Scientist: This site on a TlpA family protein disulfide reductase from Alphaproteobacteria combines an exposed tryptophan and a nonpolar patch with a rim of positive charges. How does a 72-residue minibinder cover the greasy part while satisfying the polar one?

The target is: MTYDCTRRAAVIGGLAYMLYAAPLAAASDYDWRPAQLPPGADASFTDRNGRKLSLSTLRGKPVLLNIWATWCAPCVIELPALDRLQRDLKKRLDVVALSVDRSGMPIVRTALRKLSIRHLDAYVDVSGEVVARFKVPSLPATIAISAEGKPLYIRRGRVDWDDPAEREKLRAIFQW

The starting binder is: VYATMDDPKMTKREKREFFMSNYGNVPGDERRLAREILIDIYEDLAEEARDDGDYRHERAYRIAIEVLREDR

Colleague: Every complex here is a model, so the structures and binding outcomes are predicted, not measured. The residues we discuss from 70 upward are the target's, and the lower ones are the binder's. Initially, the binder's opening loop and first helix gather around Trp71. Its second helix crosses the nonpolar patch, with acidic side chains facing Arg113, Lys114 and Arg158. Each trial is compared with the best design so far, the reference.

Scientist: The first trial puts proline in place of Ala3, arginine in place of Ser21 and glutamine in place of Glu48. What happens?

Colleague: The binder is more likely to bind, by the model, and becomes the reference. These positions, in the opening loop, first helix and second helix respectively, make no lasting target contact before or after, so contacts don't explain the gain.

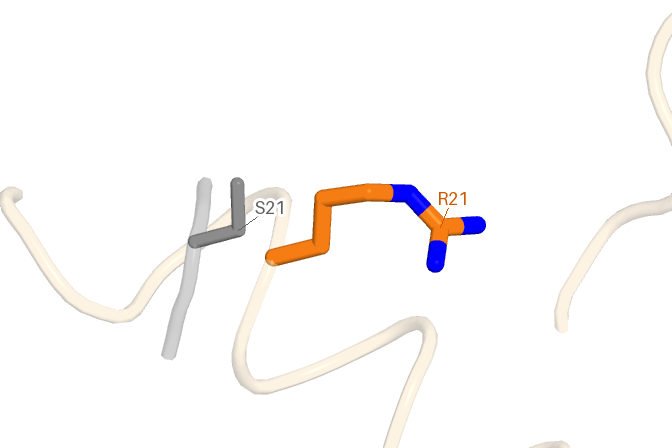
Arginine in place of Ser21, with the old side chain gray, the new one orange, and no target residue, otherwise blue, near enough to draw. Here and below, any dashes link polar atoms that lie close in one sampled model; a bond that most other predictions lack is treated as absent in the text.

Scientist: What about tyrosine in place of Asp6, tyrosine in place of Phe18 and glutamate in place of Asp44?

Colleague: That is expected to hurt greatly. In the reference, Asp6 hydrogen-bonds to Ser103, Phe18 rests against Trp71, and Asp44 forms salt bridges with Arg113 and Lys114. The variant can't be placed reliably, so no single substitution can be blamed.

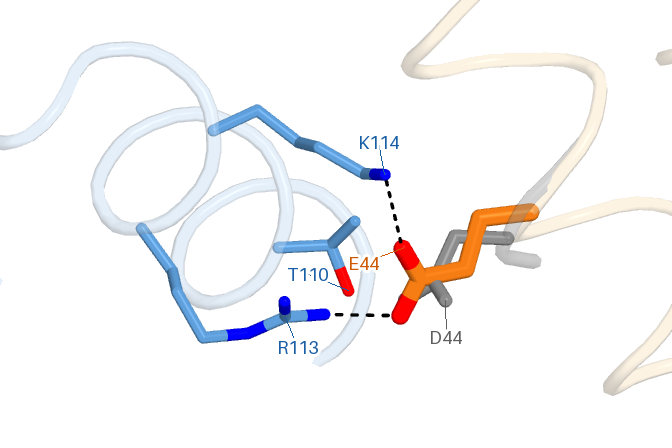
Glutamate in place of Asp44, with the target's Thr110, Arg113 and Lys114.

Scientist: And asparagine in place of Tyr2, valine in place of Asn22 and histidine in place of Gln48?

Colleague: The model makes binding less likely. Positions 2 and 48 only graze the target, while Val22 trades Trp71 for Cys72 and Pro74. The binder shifts and loses Asp6's hydrogen bond to Ser103, which may contribute.

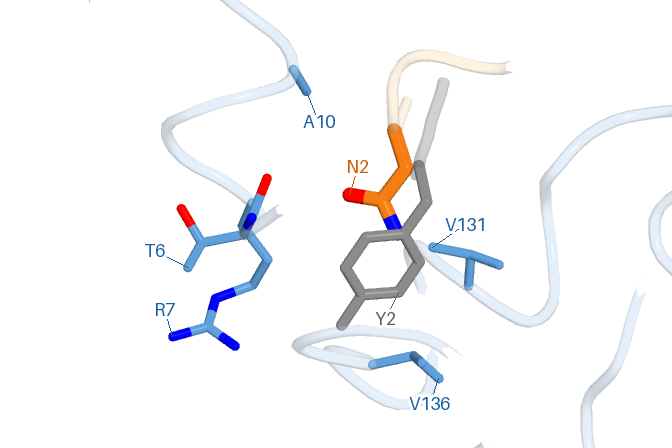
Asparagine in place of Tyr2, near the target's Val131 and Val136, with the old binder overlaid on the new pose.

Scientist: Suppose we take tryptophan in place of Thr4, valine in place of Phe18 and aspartate in place of Ile41.

Colleague: Predicted binding becomes far less likely, and no dependable pose emerges. In the reference, Thr4 and Phe18 touch Trp71, while the second helix's Ile41 nestles among Ile107, Thr110, Ala111 and Lys114. Burying a charge there would plausibly be costly, though the other substitutions could also matter.

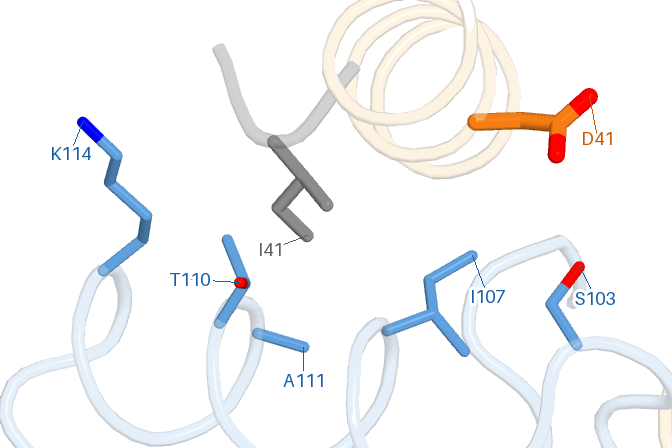
Aspartate in place of Ile41, overlaid on the earlier pose, with the target's Ile107, Thr110, Ala111 and Lys114.

Scientist: How about tyrosine in place of Phe18, glutamine in place of Glu30 and valine in place of Ala34?

Colleague: These are expected to hurt. The binder adopts a different pose, although Tyr18 still meets Trp71. On the second helix, neutral Gln30 loses the salt bridge to Arg158, and Val34 keeps Ile77 but leaves Ala73. Lost charge pairing and extra bulk are both possible causes.

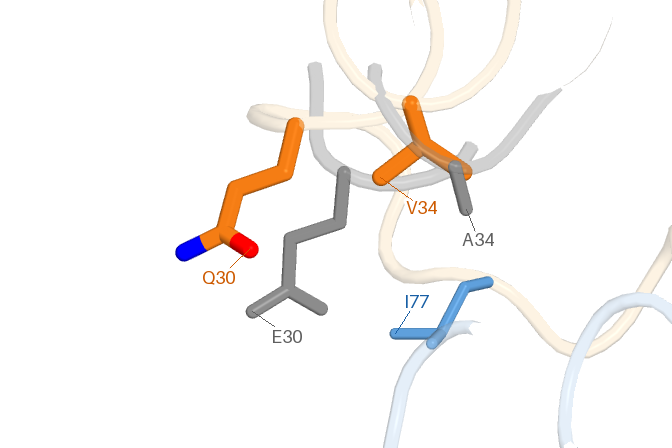
Valine in place of Ala34 and glutamine in place of Glu30, with the target's Ile77 and the old binder overlaid on the new pose.

Scientist: Next is glutamine in place of Val1, leucine in place of Phe18 and methionine in place of Asn22.

Colleague: That design is less likely to bind, by the model. As the pose shifts, Gln1 only brushes Arg102, which valine lies against. Met22 touches Cys72 as well as Trp71, but Leu18 loses Trp71, perhaps because it lacks phenylalanine's broad ring.

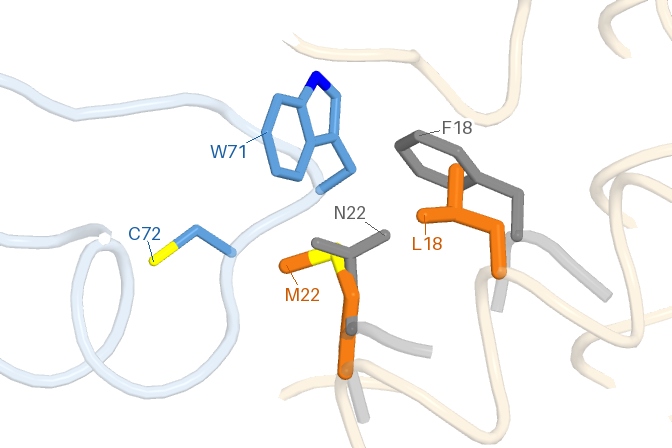
Methionine in place of Asn22 and leucine in place of Phe18, with the target's Trp71 and Cys72.

Scientist: What comes of isoleucine in place of Val1, glutamate in place of Asp6 and asparagine in place of Asp40?

Colleague: The predicted chance of binding is about unchanged, so the reference stays. Ile1 skims Arg102. Glu6 preserves the hydrogen bond to Ser103 but approaches the like-charged Asp101. On the second helix, Asn40 lies against Lys114 as aspartate does, suggesting that this contact needs no charge.

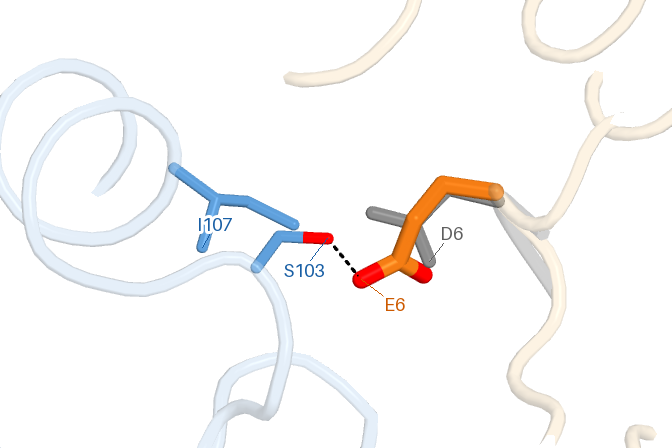
Glutamate in place of Asp6, with the target's Ser103 and Ile107 and the old binder overlaid on the new pose.

Scientist: And isoleucine in place of Val1, with asparagine in place of Asp44 and phenylalanine in place of Leu45?

Colleague: The combination is expected to hurt. Ile1 again skims Arg102. Asn44 still touches Lys114 but, being neutral, forfeits the salt bridges to it and Arg113, a plausible cost. Next along the helix, Phe45 meets Thr110 instead of Ile107, and the pose shifts.

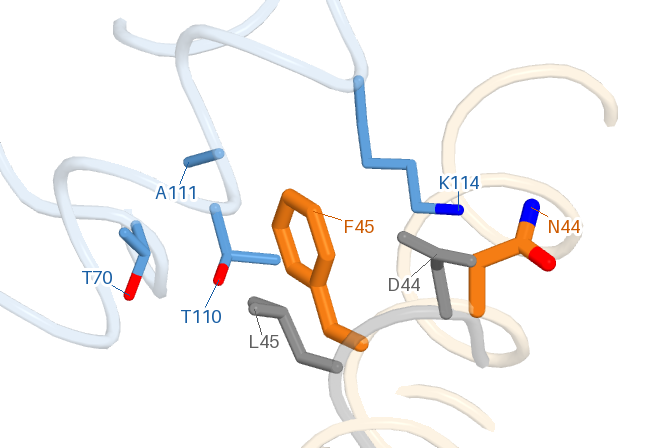
Phenylalanine in place of Leu45 and asparagine in place of Asp44, with the target's Thr70, Thr110, Ala111 and Lys114 and the old binder overlaid on the new pose.

Scientist: What if serine in place of Asp6 and lysine in place of Glu30 accompany phenylalanine in place of Leu45?

Colleague: By the model, binding is less likely. Ser6 loses Ser103, and positive Lys30 cannot pair with Arg158. Phe45 spreads across Thr70, Ile107, Thr110 and Ala111, but the binder shifts, and Ala34, Ile37 and Leu38 each lose a contact. A larger side chain may gain locally while unseating its helix.

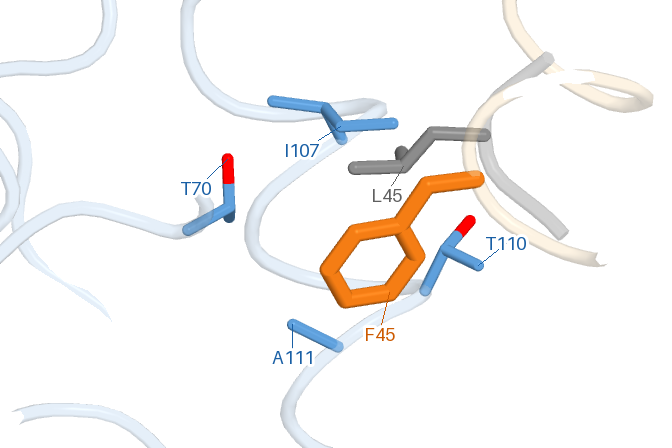
Phenylalanine in place of Leu45, with the target's Thr70, Ile107, Thr110 and Ala111 and the old binder overlaid on the new pose.

Scientist: Now consider leucine in place of each of Asn22, Tyr23 and Ile37.

Colleague: They are expected to hurt badly. Leu22 keeps Trp71, but its first-helix neighbor Leu23 loses Trp71 and hardly reaches Ala73, both of which tyrosine covers. Leu37 retains Leu115 but leaves Val76, and the pose shifts. Shape seems to matter here as well as greasiness.

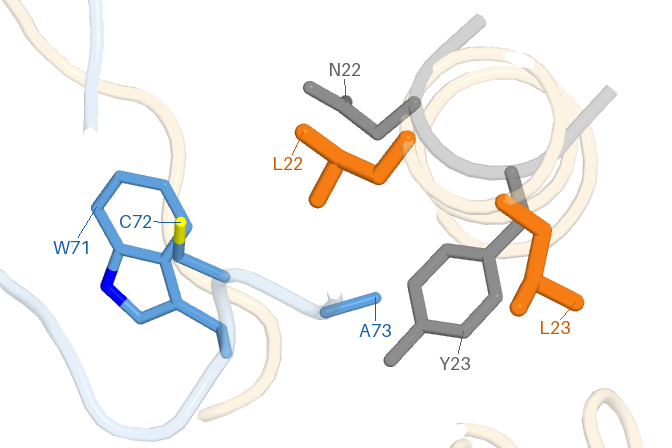
Leucine in place of Asn22 and Tyr23, with the target's Trp71, Cys72 and Ala73 and the old binder overlaid on the new pose.

Scientist: How do threonine in place of Val1, alanine in place of Val26 and isoleucine in place of Leu33 fare?

Colleague: They make binding less likely in the model. Thr1 leaves Arg102. In the loop after the first helix, Ala26 gives up Ala73 and just grazes Pro74. Position 33 has no stable contact either way. The binder shifts and Thr4 loses Trp71, so thinner nonpolar coverage may be responsible.

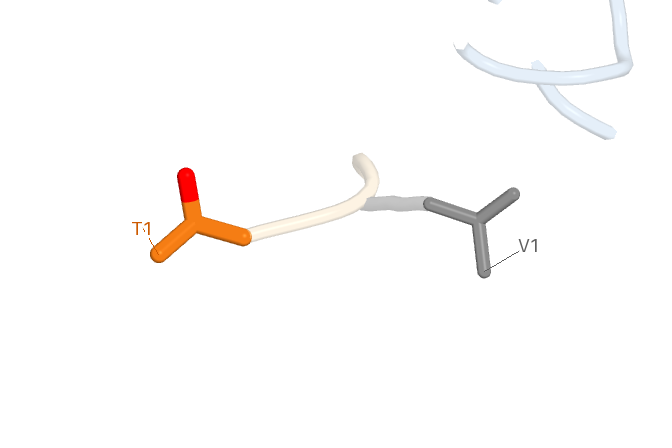
Threonine in place of Val1, with the old binder overlaid on the new pose and no target residue near enough to draw.

Scientist: What about valine in place of Thr4, asparagine in place of Asp7 and phenylalanine in place of Val26?

Colleague: This variant is far less likely to bind, by the model, and its placement is uncertain. In the reference, Thr4 touches Trp71, Asp7 has no regular partner and Val26 touches Ala73. A ring might crowd position 26, but that is conjecture.

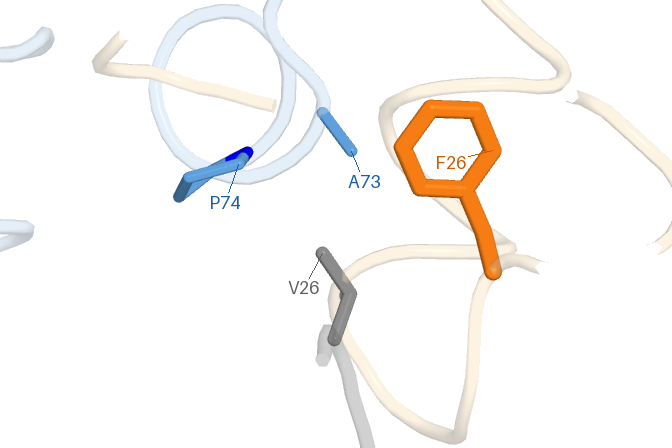
Phenylalanine in place of Val26, overlaid on the earlier pose, with the target's Ala73 and Pro74.

Scientist: Take serine in place of Thr4, glutamate in place of Asp44 and alanine in place of His57.

Colleague: These are expected to help greatly, giving a new reference. Ser4 hydrogen-bonds to Trp71, where threonine only packs, and touches Arg102. The longer Glu44 keeps its salt bridges and also reaches Thr110. Position 57, on the third helix, makes no lasting contact. The credit can't be divided, but the second trial's setback evidently doesn't rule out Glu44.

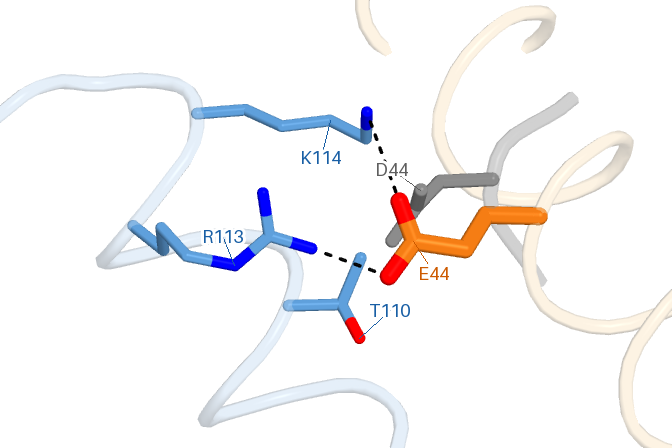
Glutamate in place of Asp44, with the target's Thr110, Arg113 and Lys114.

Scientist: And isoleucine in place of Tyr23, aspartate in place of Glu30 and threonine in place of Ile37?

Colleague: The model rates binding less likely. Ile23 scarcely meets Ala73, losing the packing and backbone hydrogen bond that Tyr23 has in the reference. The shorter Asp30 keeps Arg158 but loses Ile77, while Thr37 still touches Val76. The pose shifts, and reduced nonpolar coverage is again a possible cause.

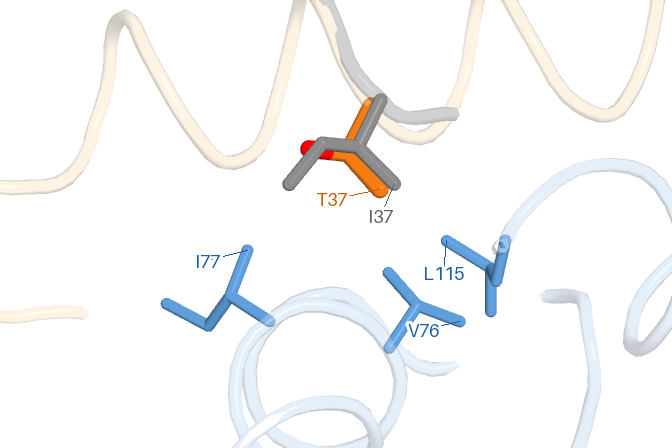
Threonine in place of Ile37, with the target's Val76, Ile77 and Leu115 and the old binder overlaid on the new pose.

Scientist: What follows from leucine in place of Asn22, glutamine in place of Asn25 and leucine in place of Ile41?

Colleague: Binding is more likely, by the model, and this becomes the reference. Leu22 covers Cys72 as well as Trp71. At the first helix's end, Gln25 reaches Pro74 and hydrogen-bonds to Leu139's backbone, where the shorter asparagine has no partner. Leu41 exchanges Ile107 and Thr110 for Val76. The pose shifts, and Tyr2 also bonds to Leu139's backbone. Together, these gains may outweigh Asp6's lost bond to Ser103.

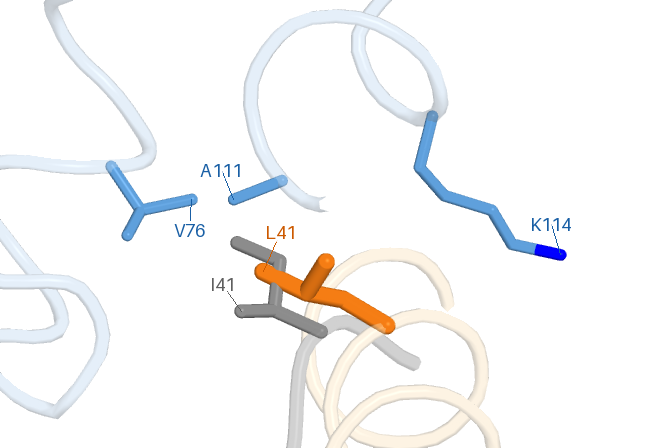
Leucine in place of Ile41, with the target's Val76, Ala111 and Lys114 and the old binder overlaid on the new pose.

Scientist: How about phenylalanine in place of Leu41, methionine in place of Gln48 and histidine in place of Tyr61?

Colleague: They are expected to make little difference, so the reference stands. Phe41 adds Leu115. Met48 retains packing on Ile107 and Thr110, but loses the hydrogen bonds that glutamine now makes to Thr110 and Pro106's backbone. On the third helix, His61 preserves tyrosine's hydrogen bond to Thr70. Gains and losses may cancel.

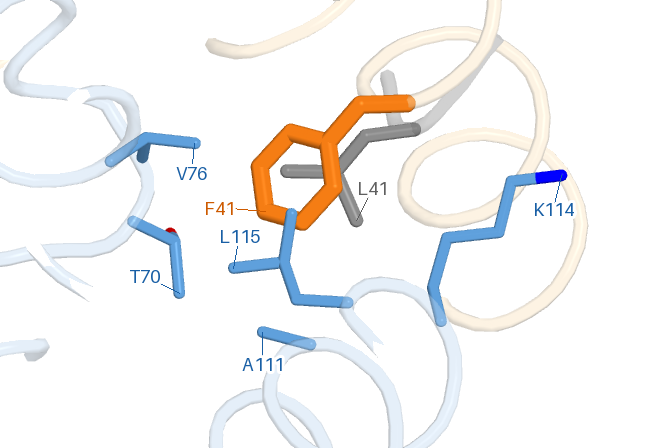
Phenylalanine in place of Leu41, with the target's Thr70, Val76, Ala111, Lys114 and Leu115.

Scientist: And asparagine in place of Asp7, asparagine in place of Gln48 and glutamate in place of Asp54?

Colleague: Those are expected to hurt. Asn7 loses a faint contact with Arg102. Asn48 seems too short for glutamine's packing and hydrogen bonds, only brushing Thr110. In the loop before the third helix, Glu54 loses aspartate's hydrogen bond to Ser103. Keeping a functional group apparently isn't enough when its reach changes.

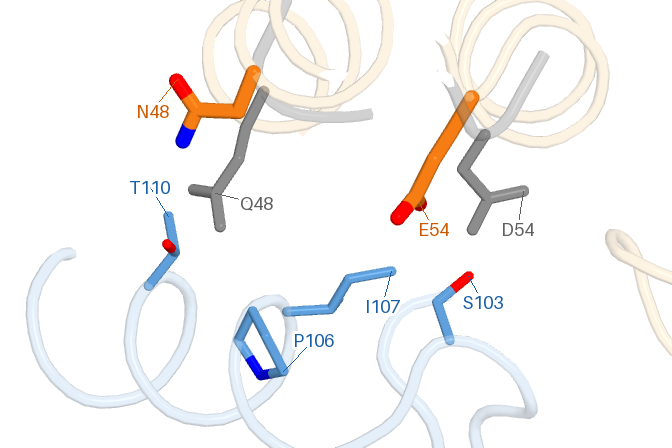
Asparagine in place of Gln48 and glutamate in place of Asp54, with the target's Ser103, Pro106, Ile107 and Thr110.

Scientist: Which design is best overall?

Colleague: The one carrying the substitutions of the first, thirteenth and fifteenth trials. Its interface is confidently modeled, and it is predicted to be far more likely to bind than the starting binder.

Its sequence is: VYPSMDDPKMTKREKREFFMRLYGQVPGDERRLAREILIDLYEELAEQARDDGDYRAERAYRIAIEVLREDR

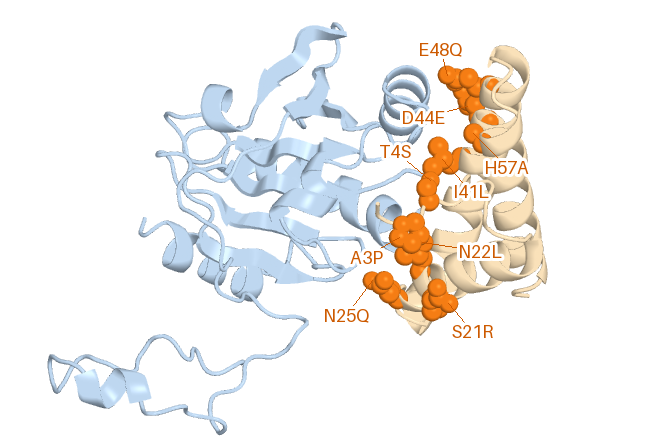
The final complex, with the target pale blue, the binder pale orange and side chains that differ from the start as orange spheres.

Scientist: So what does this target want from a binder?

Colleague: The predictions favor surrounding the target's Trp71 with the binder's Tyr2, Met5, Phe18 and Leu22, plus a small hydrogen-bonding serine at 4. Tyr23 and Val26 cover Ala73, while Ala34, Leu38, Leu41 and Leu45 supply nonpolar side chains along the second helix. Glu30 suits the target's Arg158, and Glu44 suits Arg113 and Lys114. Gln25, Gln48, Asp54 and Tyr61 offer hydrogen bonds at a suitable reach.

Since substitutions come in groups, the cautions are inferences. The predictions argue against removing the negative charge at 30 or 44, burying one at 41, replacing the aromatics at 18 and 23 with aliphatic side chains, adding bulk at 26 or 45, and shortening glutamine at 48.